# Designing a minibinder for a bacterial cytochrome c domain-containing protein

The target is a bacterial cytochrome c domain-containing protein.

Target sequence: MSGIQWPRVKQILDGAMERWKTEHGRDAKMRGAHEGRISWNTKEDLATSSPYDKVLIDPDKVGNGRSAETNLIRILRGPIGGYRRMPSGGPYLTREEIEEIATWIDAGMPD

Starting binder: QKRYKTLKELFEAEWDASEEIYEAESEEEYEDAYSKYENIVKQVKEYKEKHGDESENTQQSLLVYKNLKKEYEKFKARNQ

A model of the two together, with the target as the first chain:
């Protein structure tokens, strides 16, 4: 019953951006054009993120063990077609961090 | 055509240029973005050949290029 909740997921994503900023000496450029640009100030921001019209977390893949099919989990694990693995150039999330996010999606993205 | 002096600069320019392709709002912007991007990838290939670089960044650059080139070729074929 241990549940990964939104504050932990936000912490993981924020931490990845801080590591990236430290490695590259600048803020990361968020993927997307205008509306749909990736963001995660809130759970709803992440849940509705659709960079380049590709939804990160397909609602049909939430709460049913299909988190690995989401674009979010896929792009955290490797490139997809013409899109580089997130975040570009690394450092990447650890296997454990990615699994925590996947577990959260499979649990229905609890607050 | 800009030449990049370090591999770090080269990859960062590549990442930014590839995003410009996706953000293009006109065919002119798309053509310009792809041209810039292709020049940068050419330099990545030159670096790999000269120094034997098999890093993850180089491998990703070439994989992503293969896919973006396919999309560009479809665009060119559609506009002929």
């Amino acid at each position: 019953m241990s549940g990964i909740q939104w504050p932990r997921v936000k912490q993981i994503l924020d931490g990845a951006m801080e590591r990236w900023k430290t490695e590259h000496g600048r803020d990361a450029k968020m993927r997307g054009a205008h509306e749909g640009r990736i963001s995660w100030n809130t759970k709803e921001d992440l849940a509705t993120s659709s960079p380049y019209d590709k939804v990160l977390i397909d609602p049909d893949k939430v709460g049913n063990g299909r988190s690995a099919e989401t674009n979010l989990i896929r792009i955290l694990r490797g490139p997809i077609g013409g899109y580089r693995r997130m975040p570009s150039g690394g450092p990447y999330l650890t296997r454990e961090e990615i699994e925590e996010i996947a577990t959260w999606i499979d649990a229905g993205m609890p607050d | 055509q800009k030449r990049y002096k370090t591999l770090k600069e080269l990859f960062e320019a590549e990442w930014d240029a590839s995003e410009e392709i996706y953000e293009a709002e006109s065919e002119e912007e798309y053509e310009d973005a792809y041209s810039k991007y292709e020049n940068i990838v050419k330099q990545v290939k030159e670096y790999k050949e000269k120094h034997g670089d098999e890093s993850e960044n180089t491998q990703q650059s070439l994989l992503v290029y293969k896919n973006l080139k396919k999309e560009y070729e479809k665009f060119k074929a559609r506009n002929q």

Every structure and outcome here reflects a computer model's view of the interface, and none comes from an experiment.

## Helix 1 and the target's arginines

Q: What happens when binder tryptophan 15 is mutated to glutamate and valine 64 to tyrosine? Trp15 rests against target Trp20, His24, Arg84, Ser88 and Gly89, and Val64 against target Gly82 and Arg84.

A: The modelled interface deteriorates sharply, leaving no reliable pose, so the starting design remains the parent. Lost packing or crowding could be responsible.

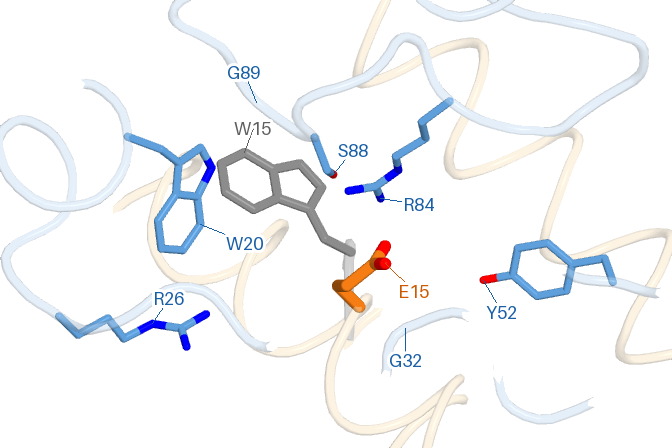
Tryptophan 15 to glutamate near target Trp20 and Arg84, with the old side chain gray, the new orange and target residues blue. The close-ups each come from a single predicted structure, whose polar contacts are dashed; the text counts only contacts that most of the models share.

Q: What about mutating glutamate 14 to asparagine and tyrosine 22 to lysine? Binder Glu14 forms a salt bridge with target Arg84, while Tyr22 touches target Tyr52, Gly82 and Tyr83 and hydrogen-bonds to Gly82's backbone.

A: This design scores far below the parent and cannot be placed reliably. Losing either the charge pair or the ring may explain it.

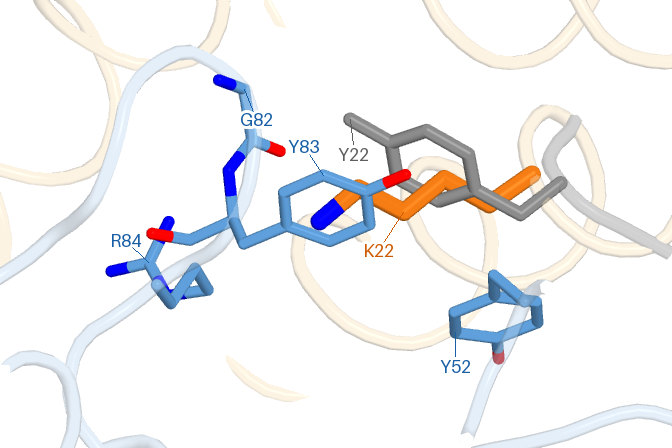
Tyrosine 22 to lysine, overlaid on the parent's pose beside target Tyr52 and Tyr83.

Q: At those same contacts, how do glutamate 14 to methionine and tyrosine 22 to phenylalanine fare?

A: Binding is predicted to be much weaker, with an uncertain pose. Phenylalanine keeps the ring, so the missing hydroxyl or salt bridge may matter.

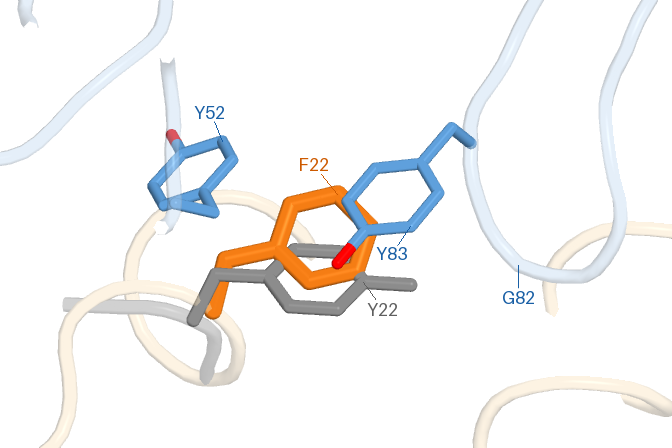
Tyrosine 22 to phenylalanine, overlaid beside target Tyr52, Gly82 and Tyr83.

Q: What follows from aspartate 16 to glutamate and glutamate 19 to proline? Binder Asp16 pairs with target Arg26, while Glu19 pairs with target Arg31 and hydrogen-bonds to target Tyr52.

A: The combination is computed to be highly unfavorable, and no clear pose emerges. Proline may distort helix 1, though the longer acid could contribute.

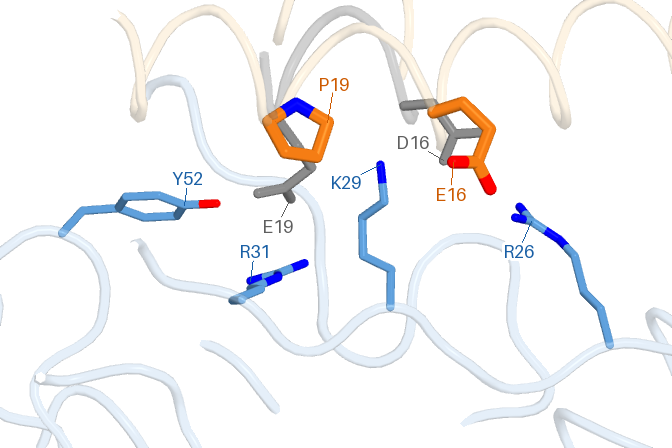
Aspartate 16 to glutamate and glutamate 19 to proline, overlaid near target Arg26, Arg31 and Tyr52.

## Both helices along the target's glycine-rich loop

Q: Binder Asn57, on helix 3, only grazes target Gly89 and Tyr92. What does asparagine 57 to tyrosine do?

A: It is predicted to be severely damaging, leaving the binder's placement unclear. The site probably cannot accommodate a large ring.

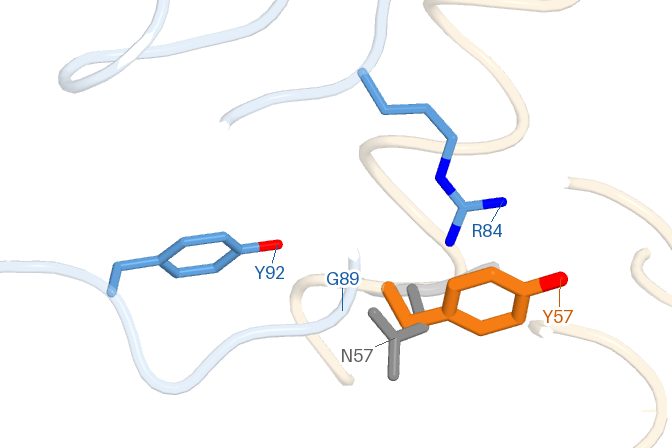
Asparagine 57 to tyrosine near target Arg84, Gly89 and Tyr92.

Q: How about glutamate 56 to asparagine with valine 64 to tyrosine? Binder Glu56 pairs with target Arg85 and touches target Tyr92, while Val64 meets target Gly82 and Arg84.

A: The design scores far below the parent, with no dependable pose. It removes a salt bridge and adds bulk against the loop, and either could hurt.

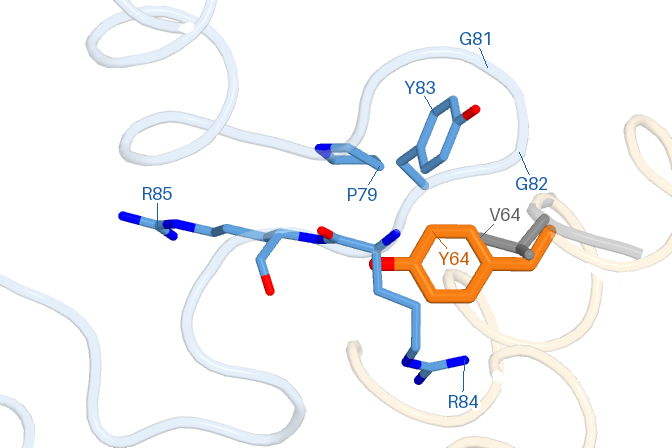
Valine 64 to tyrosine, overlaid near target Gly82 and Arg84.

Q: What comes of glutamate 14 to methionine with tyrosine 22 to valine? The binder's acid pairs with target Arg84, and its ring lies against target Tyr52, Gly82 and Tyr83.

A: The modelled interface deteriorates greatly and its contacts become uncertain. Methionine cannot form the salt bridge, and valine may be too short to replace the ring.

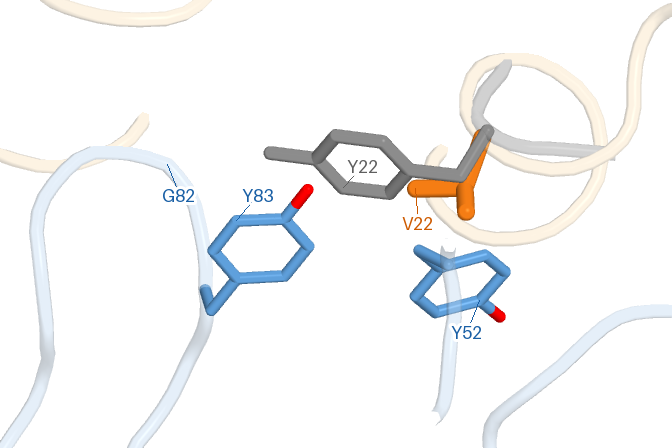
Tyrosine 22 to valine, overlaid beside target Tyr52, Gly82 and Tyr83.

Q: What is the effect of glutamate 56 to arginine, where the binder meets target Arg85 and Tyr92?

A: The design is predicted to bind far more weakly and finds no settled position. Reversing the charge probably turns attraction to target Arg85 into repulsion.

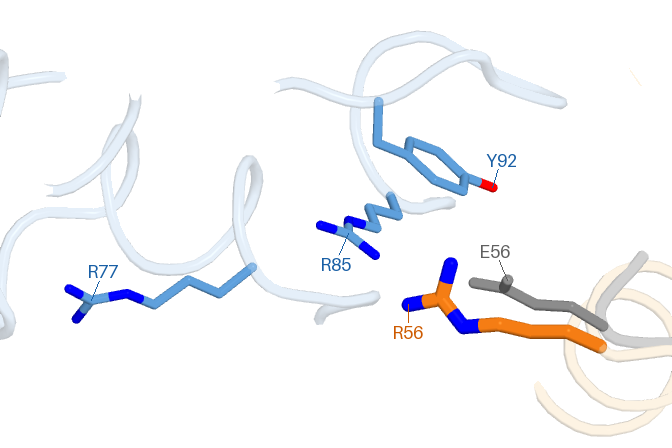
Glutamate 56 to arginine, overlaid near target Arg77, Arg85 and Tyr92.

Q: Binder Leu68 lies against target Gly82. How does leucine 68 to alanine fare?

A: It is computed to be very unfavorable, with no trustworthy pose. Glycine has no side chain to extend toward the binder, so alanine probably leaves a gap.

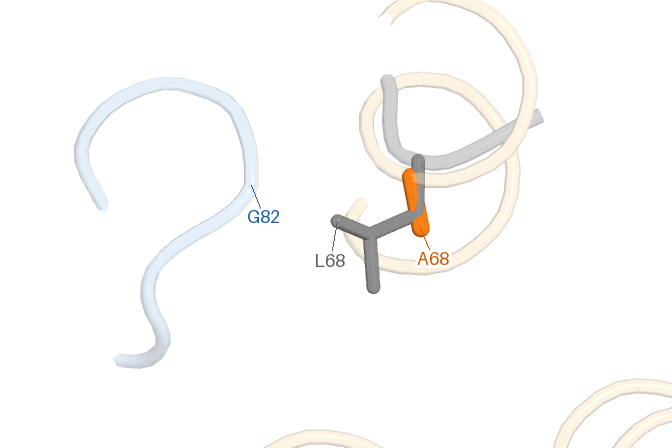
Leucine 68 to alanine, overlaid beside target Gly82.

Q: What about glutamine 60 to phenylalanine? Binder Gln60 touches target Pro79 and hydrogen-bonds to the target's Tyr92 and Arg85 backbone.

A: This design scores far below the parent and cannot be positioned with confidence. The likely reason is that the bulkier ring can make neither hydrogen bond.

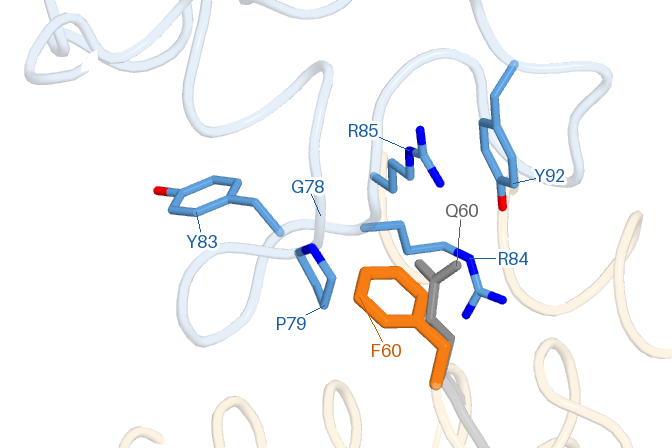
Glutamine 60 to phenylalanine, overlaid near target Pro79, Arg85 and Tyr92.

Q: Binder Glu14 leans on target Arg84 and pairs with its charge. What does glutamate 14 to glutamine do alone?

A: Predicted binding becomes much weaker and the pose unreliable. Glutamine has nearly the same shape, so the charge appears essential. Its loss could also account for the earlier designs that mutate binder positions 14 and 22 together.

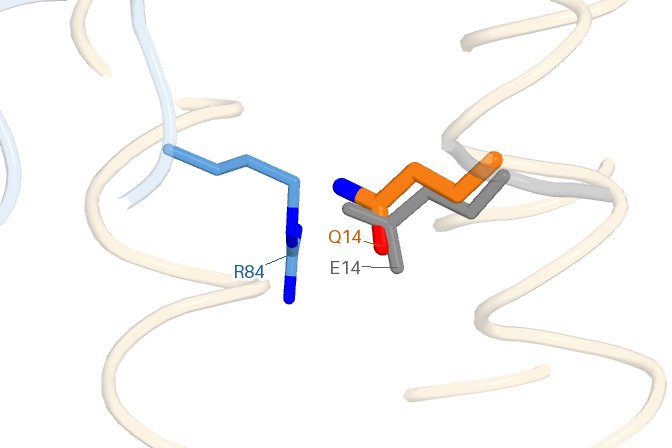
Glutamate 14 to glutamine, overlaid beside target Arg84.

Q: How do aspartate 16 to tryptophan and asparagine 57 to aspartate fare? Binder Asp16 pairs with target Arg26, and Asn57 brushes target Gly89 and Tyr92.

A: Together they are predicted to be highly damaging, with no clear arrangement of the chains. The lost salt bridge is a plausible cause, but neither mutation is isolated.

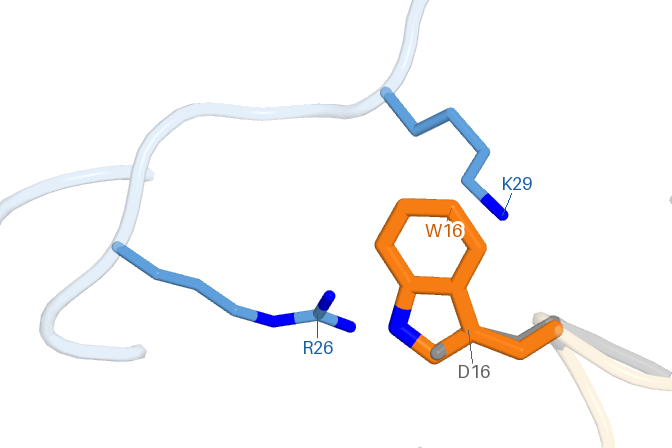
Aspartate 16 to tryptophan, overlaid near target Arg26 and Lys29.

Q: What does tyrosine 22 to histidine do? Binder Tyr22 touches target Tyr52, Gly82 and Tyr83 and hydrogen-bonds to Gly82's backbone.

A: The modelled interface improves, and this design becomes the parent. Binder His22 keeps the hydrogen bond and contact with both target tyrosines, but no longer presses against target Gly82. A smaller polar ring may fit more comfortably, though the contacts alone do not explain the gain.

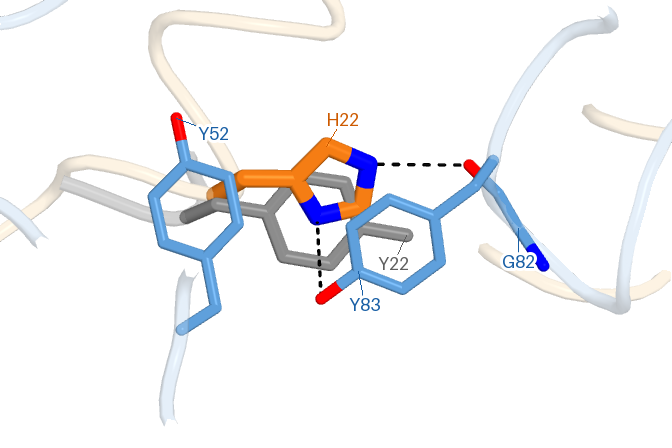
Tyrosine 22 to histidine beside target Tyr52, Gly82 and Tyr83.

## Around target His24, Arg84 and Gly89

Q: In this parent, what follows from tryptophan 15 to tyrosine and alanine 17 to glycine? Binder Trp15 touches target His24, Arg84, Ser88 and Gly89, while Ala17 makes no consistent contact.

A: The design scores far below the parent, without a credible pose. Glycine may loosen the helix, or tyrosine may fit poorly.

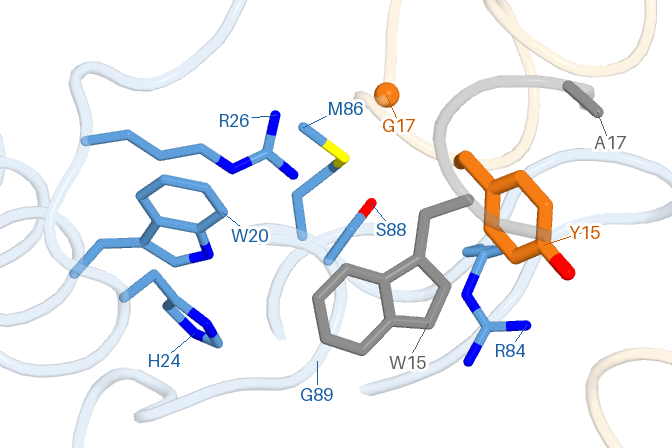
Tryptophan 15 to tyrosine and alanine 17 to glycine, overlaid near target His24, Arg84 and Ser88.

Q: What about tryptophan 15 to isoleucine with asparagine 57 to glutamine? Binder Trp15 covers that same patch, and Asn57 skims target Arg84, Gly89 and Tyr92.

A: This design is predicted to bind more tightly and becomes the parent. Binder Ile15 sits against target Arg84 and Ser88, while Gln57 hydrogen-bonds to the target's Arg84, Tyr92 and Gly89 backbone. Binder Glu12 also gains a hydrogen bond to target His24 and a salt bridge with target Arg26. Glutamine's extra reach and the room left by tryptophan may both help, but their effects cannot be separated.

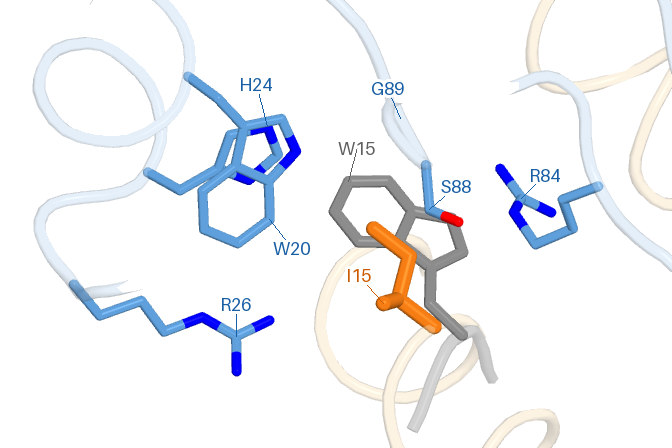
Tryptophan 15 to isoleucine near target His24, Arg26, Arg84 and Ser88.

Q: How do phenylalanine 11 to isoleucine and glutamate 19 to proline fare? Binder Phe11 has no lasting contact, and Glu19 now only brushes target Lys29 and Tyr52.

A: The modelled interface deteriorates sharply. Binder Ile11 grazes target Arg84 and Gly89, and Pro19 grazes target Tyr52. Target Arg84 gains a hydrogen bond with binder Ser61 but loses packing with binder Ile15 and Gln60, and binder Gln57 loses its bond to target Tyr92. Proline probably disturbs helix 1.

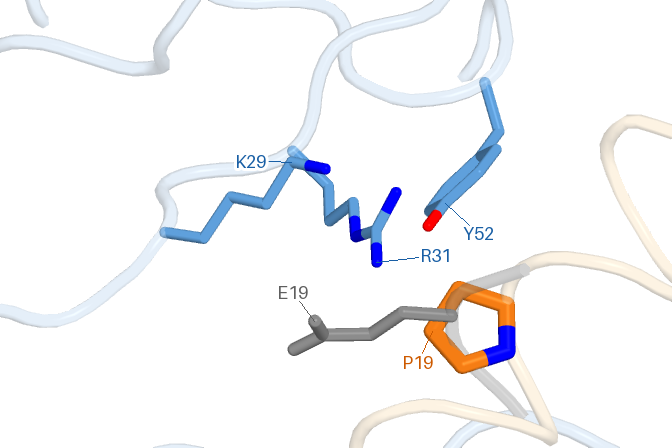
Glutamate 19 to proline near target Lys29, Arg31 and Tyr52.

Q: Binder Phe11 makes no consistent target contact, so what does phenylalanine 11 to isoleucine do alone?

A: It is predicted to be tolerated, scoring about level with the parent, and is not carried forward. Binder Ile11 again grazes target Arg84 and Gly89. Target Arg84 gains hydrogen bonds with binder Ser61 and the Gln57 backbone but loses packing with binder Gln60, while binder Lys8 bonds to target Glu23's backbone. This neutral result points to proline as the cause of the preceding decline.

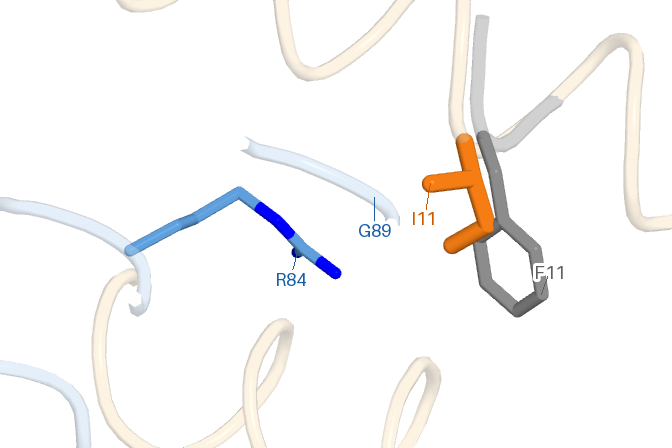
Phenylalanine 11 to isoleucine near target Arg84 and Gly89.

## The whole interface

The best design carries tryptophan 15 to isoleucine, tyrosine 22 to histidine and asparagine 57 to glutamine. It scores far above the start, with a confidently predicted interface.

Final binder: QKRYKTLKELFEAEIDASEEIHEAESEEEYEDAYSKYENIVKQVKEYKEKHGDESEQTQQSLLVYKNLKKEYEKFKARNQ

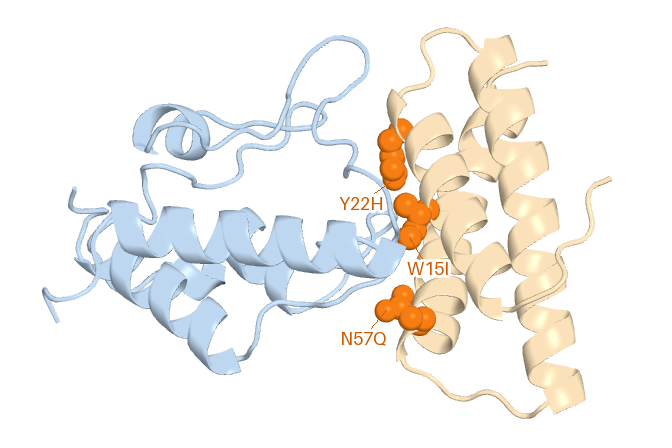
The final complex, with the target pale blue, the binder pale orange and the mutated side chains as orange spheres.

The predictions favor acidic side chains facing the target's arginines: binder Glu14 opposite Arg84, Glu56 opposite Arg85, and Glu12 and Asp16 opposite Arg26. Single mutations support this most directly at positions 14 and 56.

Along the target's glycine-rich loop, they favor polar side chains that reach its backbone, as binder His22, Gln57, Gln60 and Asn67 do. His22 also offers a compact ring to target Tyr52 and Tyr83. Binder Ile15, Val64 and Leu68 supply aliphatic packing, although the evidence for Ile15 and Gln57 comes only as a pair.

The predictions argue against neutralizing binder Glu14, reversing the charge of Glu56, shortening Leu68 to alanine, placing large rings at positions 57 and 60 (and possibly 64), and putting proline within helix 1.